# Edits to a nanobody against an Fe/B12 periplasmic-binding domain-containing protein

The target was an Fe/B12 periplasmic-binding domain-containing protein from a marine sediment metagenome.

Target sequence: MEKIIELEPDLILTLKGMEEAVKEFENFGIAVYTLDANKIENVLEDIEEIGQLTNRVEKAEELTSEMQEKIDEIKTLVADVSDEEKPKVFYMVWNEPIMSAGKGTFINNLIEQVNGINIVAYDDLEGWLVYSLEKLIEHNPDVIIAPKSLAPTSGTITADERFSSIKAVLENRVVVVDDDPVSRIGPRIVEGFKQIAQALYPDIEF

Starting nanobody, numbered sequentially along the chain: EVQLVESGGGLVQAGGSLRLSCVASGITIGGHLVAWYRQPPGNERDWVATIFEGSTLYADSVKGRFTVSRDNAKNTLYLQMNSLEPEDTATYYCWDRYYKIWGQGTLVTVSS

All structures and binding effects described here were computed, and none was measured.

## L57N

With L57N introduced in CDR2, the predicted verdict for binding was improvement. The leucine had rested against target M99, W128 and L129. The asparagine kept the contact with L129, added one with target V130, and formed hydrogen bonds to the backbone of both W128 and V130. These target residues lie in a strand, and a small amide can pair with exposed main-chain groups that a leucine can only cover. That pairing probably outweighed the lost hydrophobic contact, and the variant became the parent.

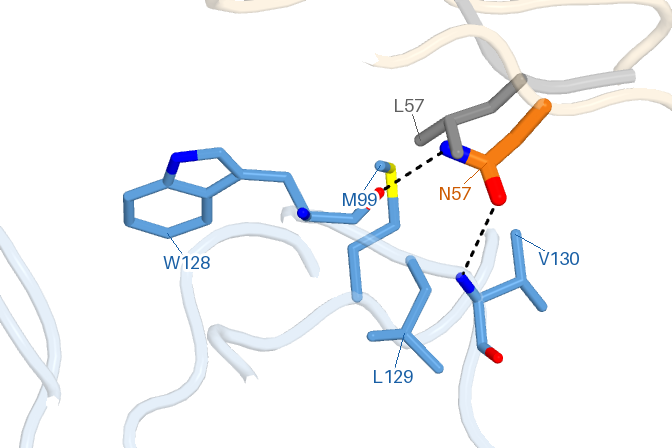
L57N beside target M99, W128, L129 and V130, with the old side chain in gray, the new one in orange and target residues in blue. Only one of the repeated predictions is pictured each time, with dashes for its possible hydrogen bonds; the discussion ignores those that don't recur across predictions.

## N57V

N57V probably impaired binding, and by a large predicted margin. The variant could not be placed on the target with confidence, so its contacts were unknown. Valine is close to asparagine in size, but it branches near the main chain and its side chain cannot hydrogen-bond to target W128 or V130. Since the original leucine had held a pose without those bonds, valine's shape may have added to the cost. The parent kept N57.

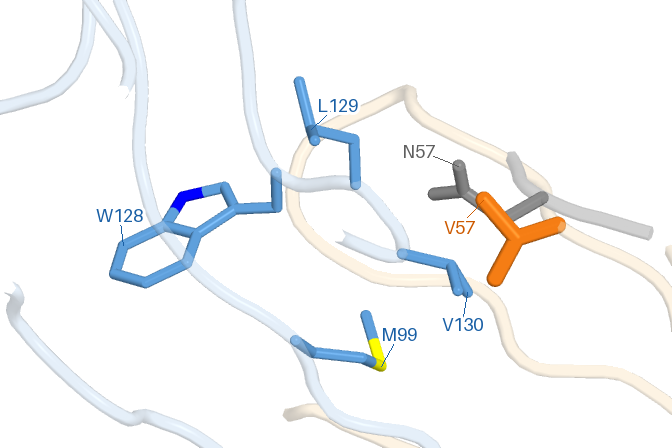
N57V shown with target M99, W128, L129 and V130.

## S55M and Y98W

It seemed that S55M in CDR2 and Y98W in CDR3 together left predicted affinity far lower. In the parent, binder S55 had touched target W128 and hydrogen-bonded to its backbone, while binder Y98 had lain against target P181. No reliable bound arrangement emerged for the variant. Methionine removed a hydroxyl and both edits added bulk, so a lost bond or crowding could have been responsible. Neither edit was retained.

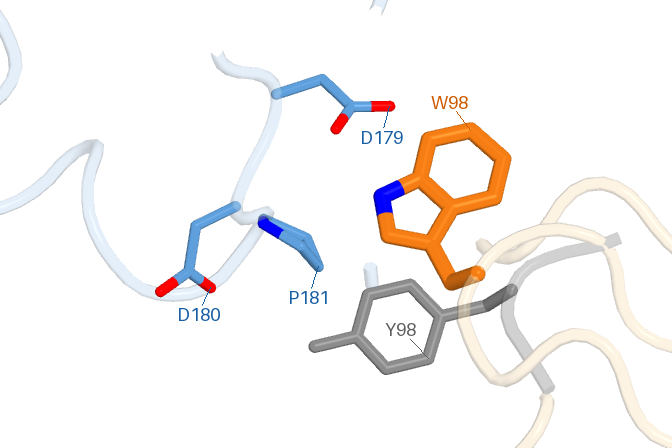
Y98W near target D179, D180 and P181.

## E53Y

When E53Y was introduced in CDR2, the computed verdict was essentially no change. The glutamate had formed a salt bridge with target R184, as well as touching and hydrogen-bonding to target W128. The tyrosine gave up both polar interactions but stayed against W128 and reached target V182. Elsewhere, binder T28 met target A21 and binder N72 left target M18. The new packing may have offset the lost bonds, and the salt bridge appeared dispensable. E53 stayed in the parent.

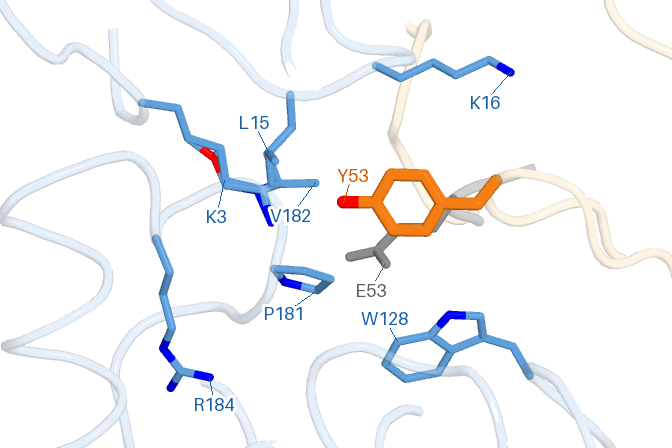
E53Y among target residues including W128, P181, V182 and R184.

## N57H and R97G

N57H in CDR2 with R97G in CDR3 was predicted to impair binding severely. The variant had no dependable pose. Binder R97 had hydrogen-bonded to target S149 and the backbone of target V93, lain against target W94 and S149, and formed a salt bridge with target D179. Glycine left no side chain to do any of this, while histidine put a larger ring where binder N57 had paired with the target backbone. Either change could have explained the result, and both were discarded.

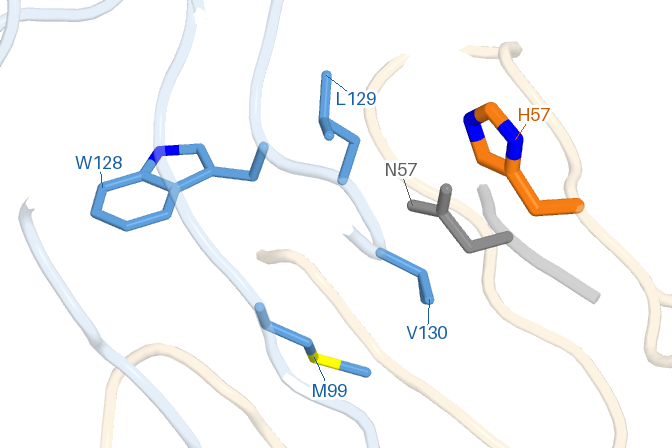
N57H alongside target M99, W128, L129 and V130.

## T50V and S55D

The CDR2 edits T50V and S55D appeared to leave modelled affinity far higher. Binder T50 had touched only target M99, whereas valine reached target P97 as well. The aspartate preserved the serine's contact and backbone hydrogen bond with target W128 and added contact with target G127. Binder L33 also settled against target W94, and binder F52 against target V93, although binder D46 came near the like-charged target E96.

Replacing a hydroxyl with a methyl plausibly suited the nonpolar proline and methionine, while aspartate remained short and polar enough to bond to the backbone. The share of each edit was unknown because neither was tried alone. Both entered the new parent.

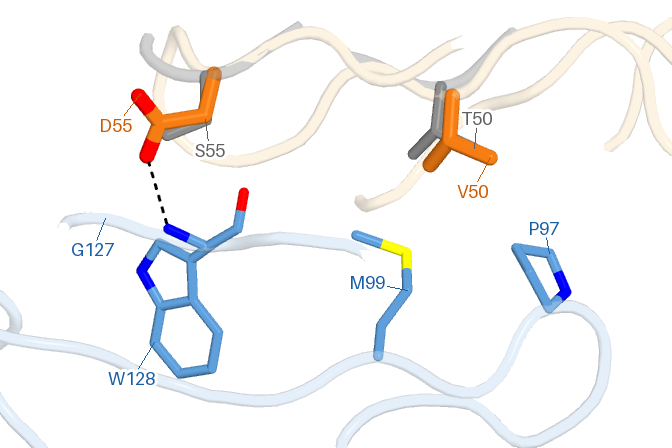
T50V and S55D with target P97, M99, G127 and W128.

## D55V

With D55V introduced, the predicted verdict was a large impairment. The aspartate had sat against target G127 and W128 and bonded to the W128 backbone, but the valine variant found no convincing placement. As a single edit, this showed that binder position 55 mattered in its own right, probably because a nonpolar side chain could not satisfy the target's main chain. D55 was retained.

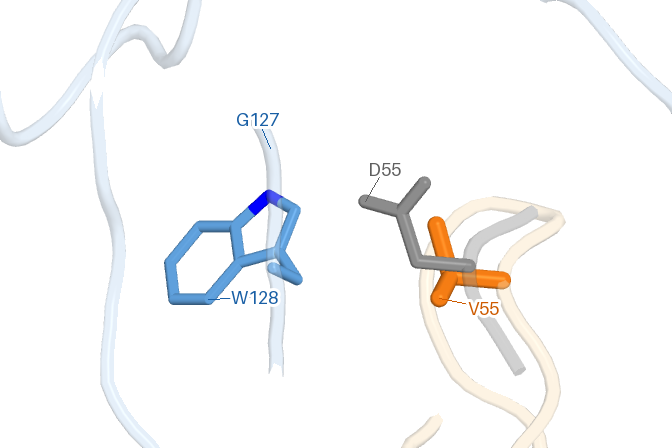
D55V next to target G127 and W128.

## V50W and K100R

V50W in CDR2 with K100R in CDR3 probably impaired binding, and the computed loss was large. The tryptophan lost the valine's contact with target P97 and spread across target M99, W128, L129 and V130. The arginine touched target S149, as the lysine had, and added hydrogen bonds to the backbone of target S149 and L150. Binder E53 also gained a hydrogen bond to target W128.

Target W94, however, lost both its contact with binder L33 and its hydrogen bond to binder Y37. One reading was that the bulky ring at position 50 shifted the nanobody away from W94, although the arginine could not be cleared of blame. The parent was unchanged.

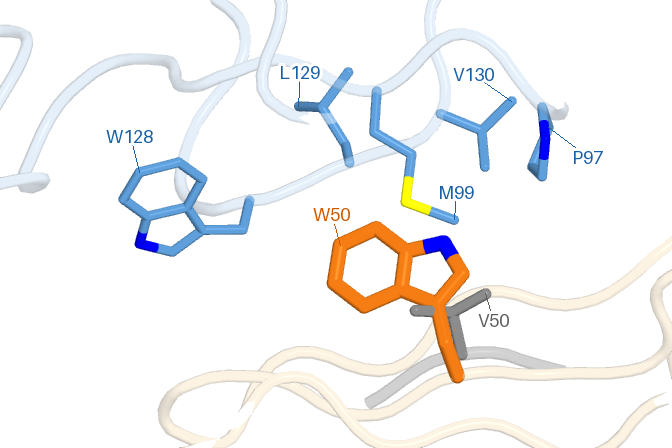
V50W with target P97, M99, W128, L129 and V130.

## N57F

It seemed that N57F left predicted affinity much lower. The phenylalanine covered target M99, W128, L129 and V130 but could make neither of the asparagine's backbone hydrogen bonds. Although binder F52 gained contact with target M99, binder D55 lost its contacts with target G127 and W128, including its own backbone bond. The ring therefore appeared to disrupt polar pairing at two binder positions at once. N57 remained in place.

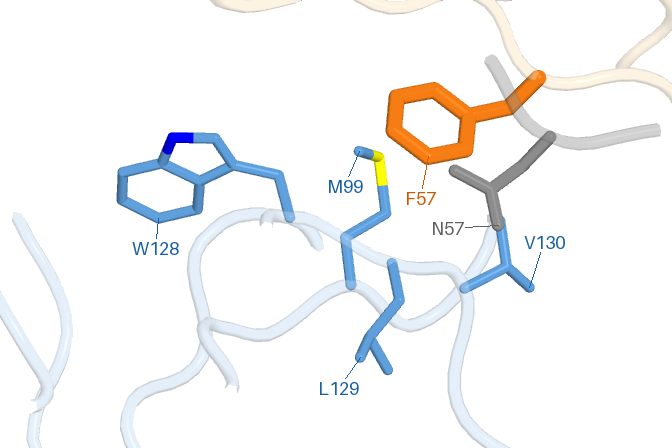
N57F beside target M99, W128, L129 and V130.

## F52L and D55E

When F52L and D55E were introduced in CDR2, the modelled verdict was a severe impairment. The leucine kept the phenylalanine's contacts with target V93 and W128 and added target M99. The glutamate still touched W128 but lost the backbone bond and the contact with target G127, and binder A73 left target A21. An extra methylene may have carried the carboxylate past its partner, though losing the aromatic ring at position 52 could also have mattered. Neither edit was carried forward.

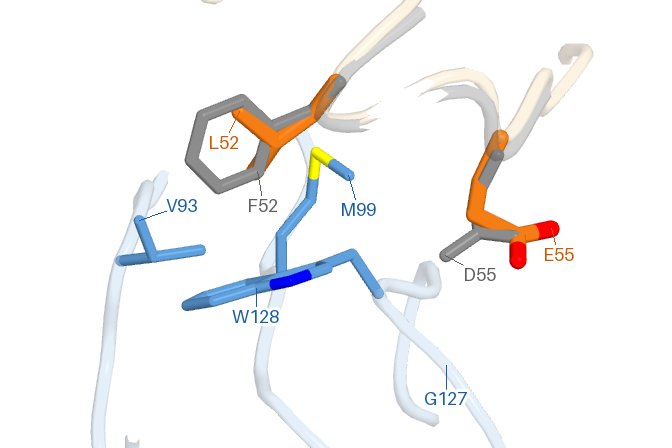
F52L and D55E with target V93, M99, G127 and W128.

## T28A and L33Q

T28A and L33Q in CDR1 probably made little difference to predicted binding. Binder T28 had only grazed target M18, and the alanine made no lasting contact. The glutamine lay against target W94 as the leucine had. Binder A35, V50 and F52 also gained contact with W94, while binder D55, A73 and K100 lost contact with target G127, A21 and S149, respectively. These shifts may have cancelled out, and the parent kept T28 and L33.

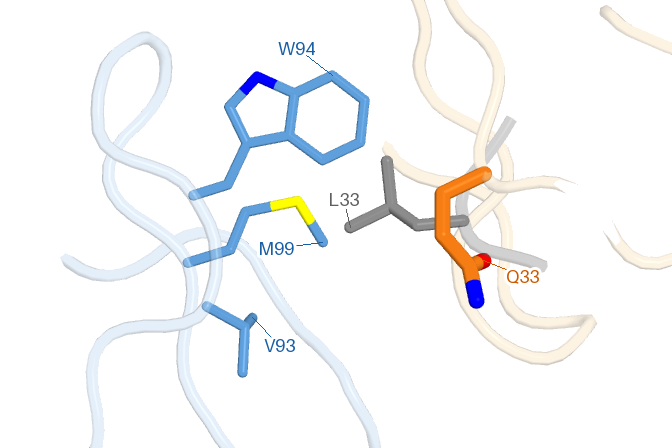
L33Q near target V93, W94 and M99.

## D55L and K100S

D55L in CDR2 and K100S in CDR3 appeared to leave computed affinity far lower. No trustworthy complex was obtained. Leucine could not reproduce the aspartate's hydrogen bond to the target W128 backbone, and serine was much shorter than the lysine that had reached target S149. The earlier D55V result made position 55 the likelier cause, without excluding a cost from K100S. Both edits were dropped.

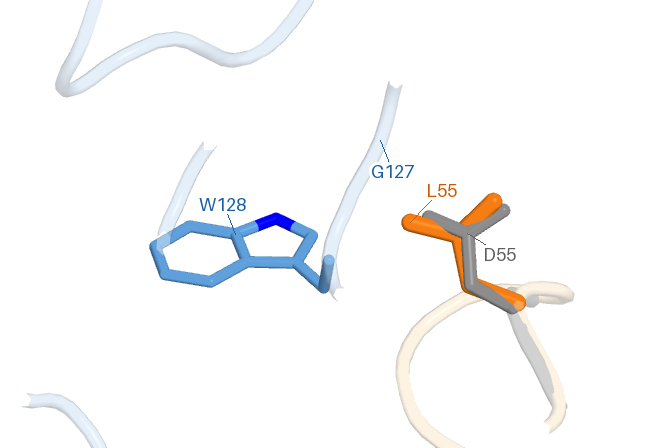
D55L beside target G127 and W128, with the variant laid onto the parent's pose.

## L33Y and R97N

With L33Y in CDR1 and R97N in CDR3, the predicted verdict for binding was a large impairment. The tyrosine kept the contact with target W94, hydrogen-bonded to it and reached target M99. The asparagine also touched W94 but lost the arginine's links to target V93, S149 and D179. Binder K100 traded packing against S149 for a bond to its backbone, and binder A73 left target A21. Asparagine was probably too short to bridge the arginine's partners, although the tyrosine's effect was not isolated. The parent stayed as it was.

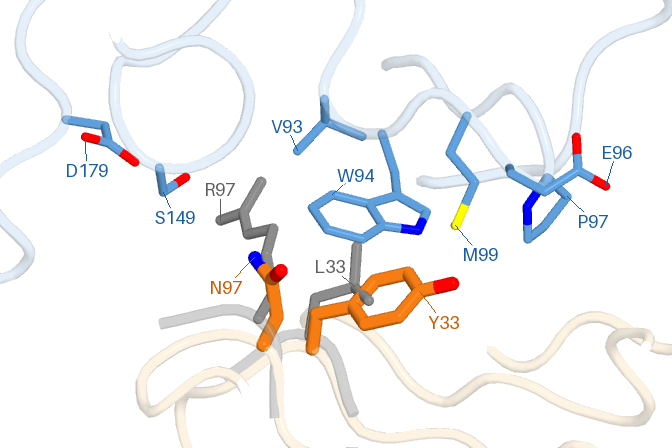
L33Y and R97N among target residues including V93, W94, M99, S149 and D179.

## V50L and R97Y

V50L in CDR2 with R97Y in CDR3 was predicted to impair binding. The leucine held target M99 but lost target P97, and the tyrosine retained only target W94 from the arginine's set of partners. Binder L33 and F52 gained contact with M99 while leaving target W94 and V93, respectively. Binder T28 met target M18, and binder D46 moved away from target E96, but relieving that like-charge approach did not rescue the variant. Lost polar bonds at position 97 and extra bulk at position 50 were both plausible causes, and neither edit was kept.

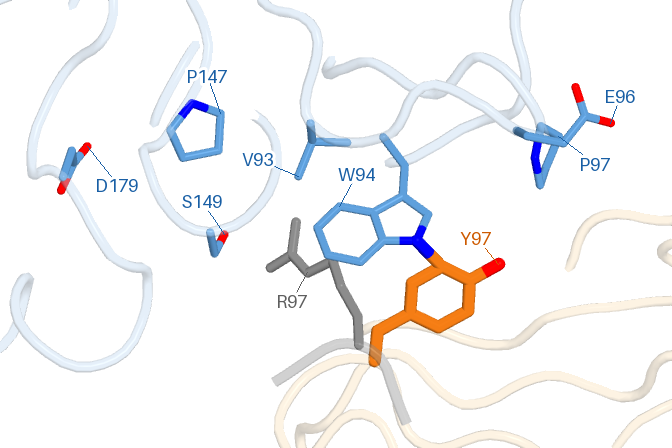
R97Y among target residues including V93, W94, S149 and D179.

## D55I

It seemed that D55I left expected affinity far lower. Like the valine variant, this one could not be positioned reliably on the target. Isoleucine offered a branched hydrocarbon where aspartate had bonded to the backbone of target W128, which strengthened the inference that this site needed a polar partner. The parent kept D55.

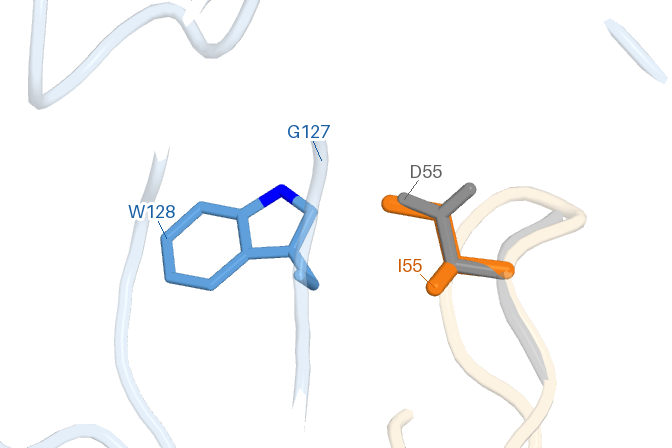
D55I beside target G127 and W128, with the variant superimposed on the parent's pose.

## H32N and Y98H

When H32N in CDR1 and Y98H in CDR3 were introduced, the predicted verdict for binding was improvement. Neither histidine nor asparagine at position 32 made a persistent target contact. Binder Y98 had rested on target P181, whereas its replacement had no steady partner. Binder D55 also lost contact with target G127, and binder K100 with target S149. The contacts did not explain the gain, and it could not be assigned to either edit. Both were carried forward.

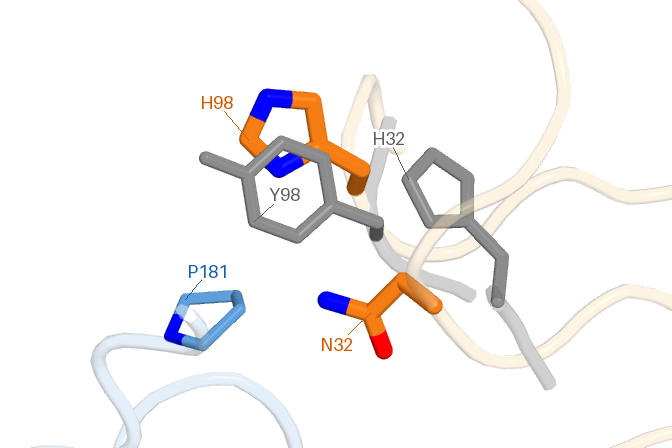
H32N and Y98H shown with target P181.

## H32N, T50V, S55D, L57N and Y98H together

The best design combined these five edits and was predicted to bind far better than the starting nanobody, with a confidently modelled interface.

Final sequence: EVQLVESGGGLVQAGGSLRLSCVASGITIGGNLVAWYRQPPGNERDWVAVIFEGDTNYADSVKGRFTVSRDNAKNTLYLQMNSLEPEDTATYYCWDRHYKIWGQGTLVTVSS

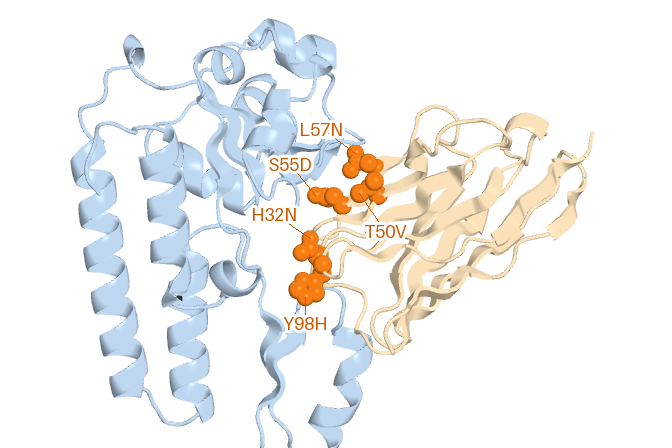
The whole final complex, with the target in pale blue, the binder in pale orange and the side chains that differ from the start as orange spheres.

The predictions most clearly favored short polar side chains facing the backbone of target W128 and V130, with asparagine at binder position 57 and aspartate at 55. Serine made the same backbone bond at 55, whereas the longer glutamate did not. Every variant that introduced a hydrophobic residue at either position fared far worse.

Beside target P97 and M99, the favored design had a compact valine at binder position 50. It also kept arginine at binder position 97, reaching the target V93 backbone and lying against target W94 and S149. Larger residues at 50 and replacements at 97 appeared only in poorer variants, though always alongside a second edit.

Aromatic binder residues carried much of the remaining interface: Y37 and W95 at target W94, W47 at target P97 and V130, and F52 at target V93 and W128. Of these, only F52 was ever edited. Binder positions 28, 32, 33, 53 and 98 each tolerated at least one substitution. Overall, the predictions favored preserving the backbone hydrogen bonds and the close fit around target W94 and W128, and avoiding bulk that added contacts at their expense.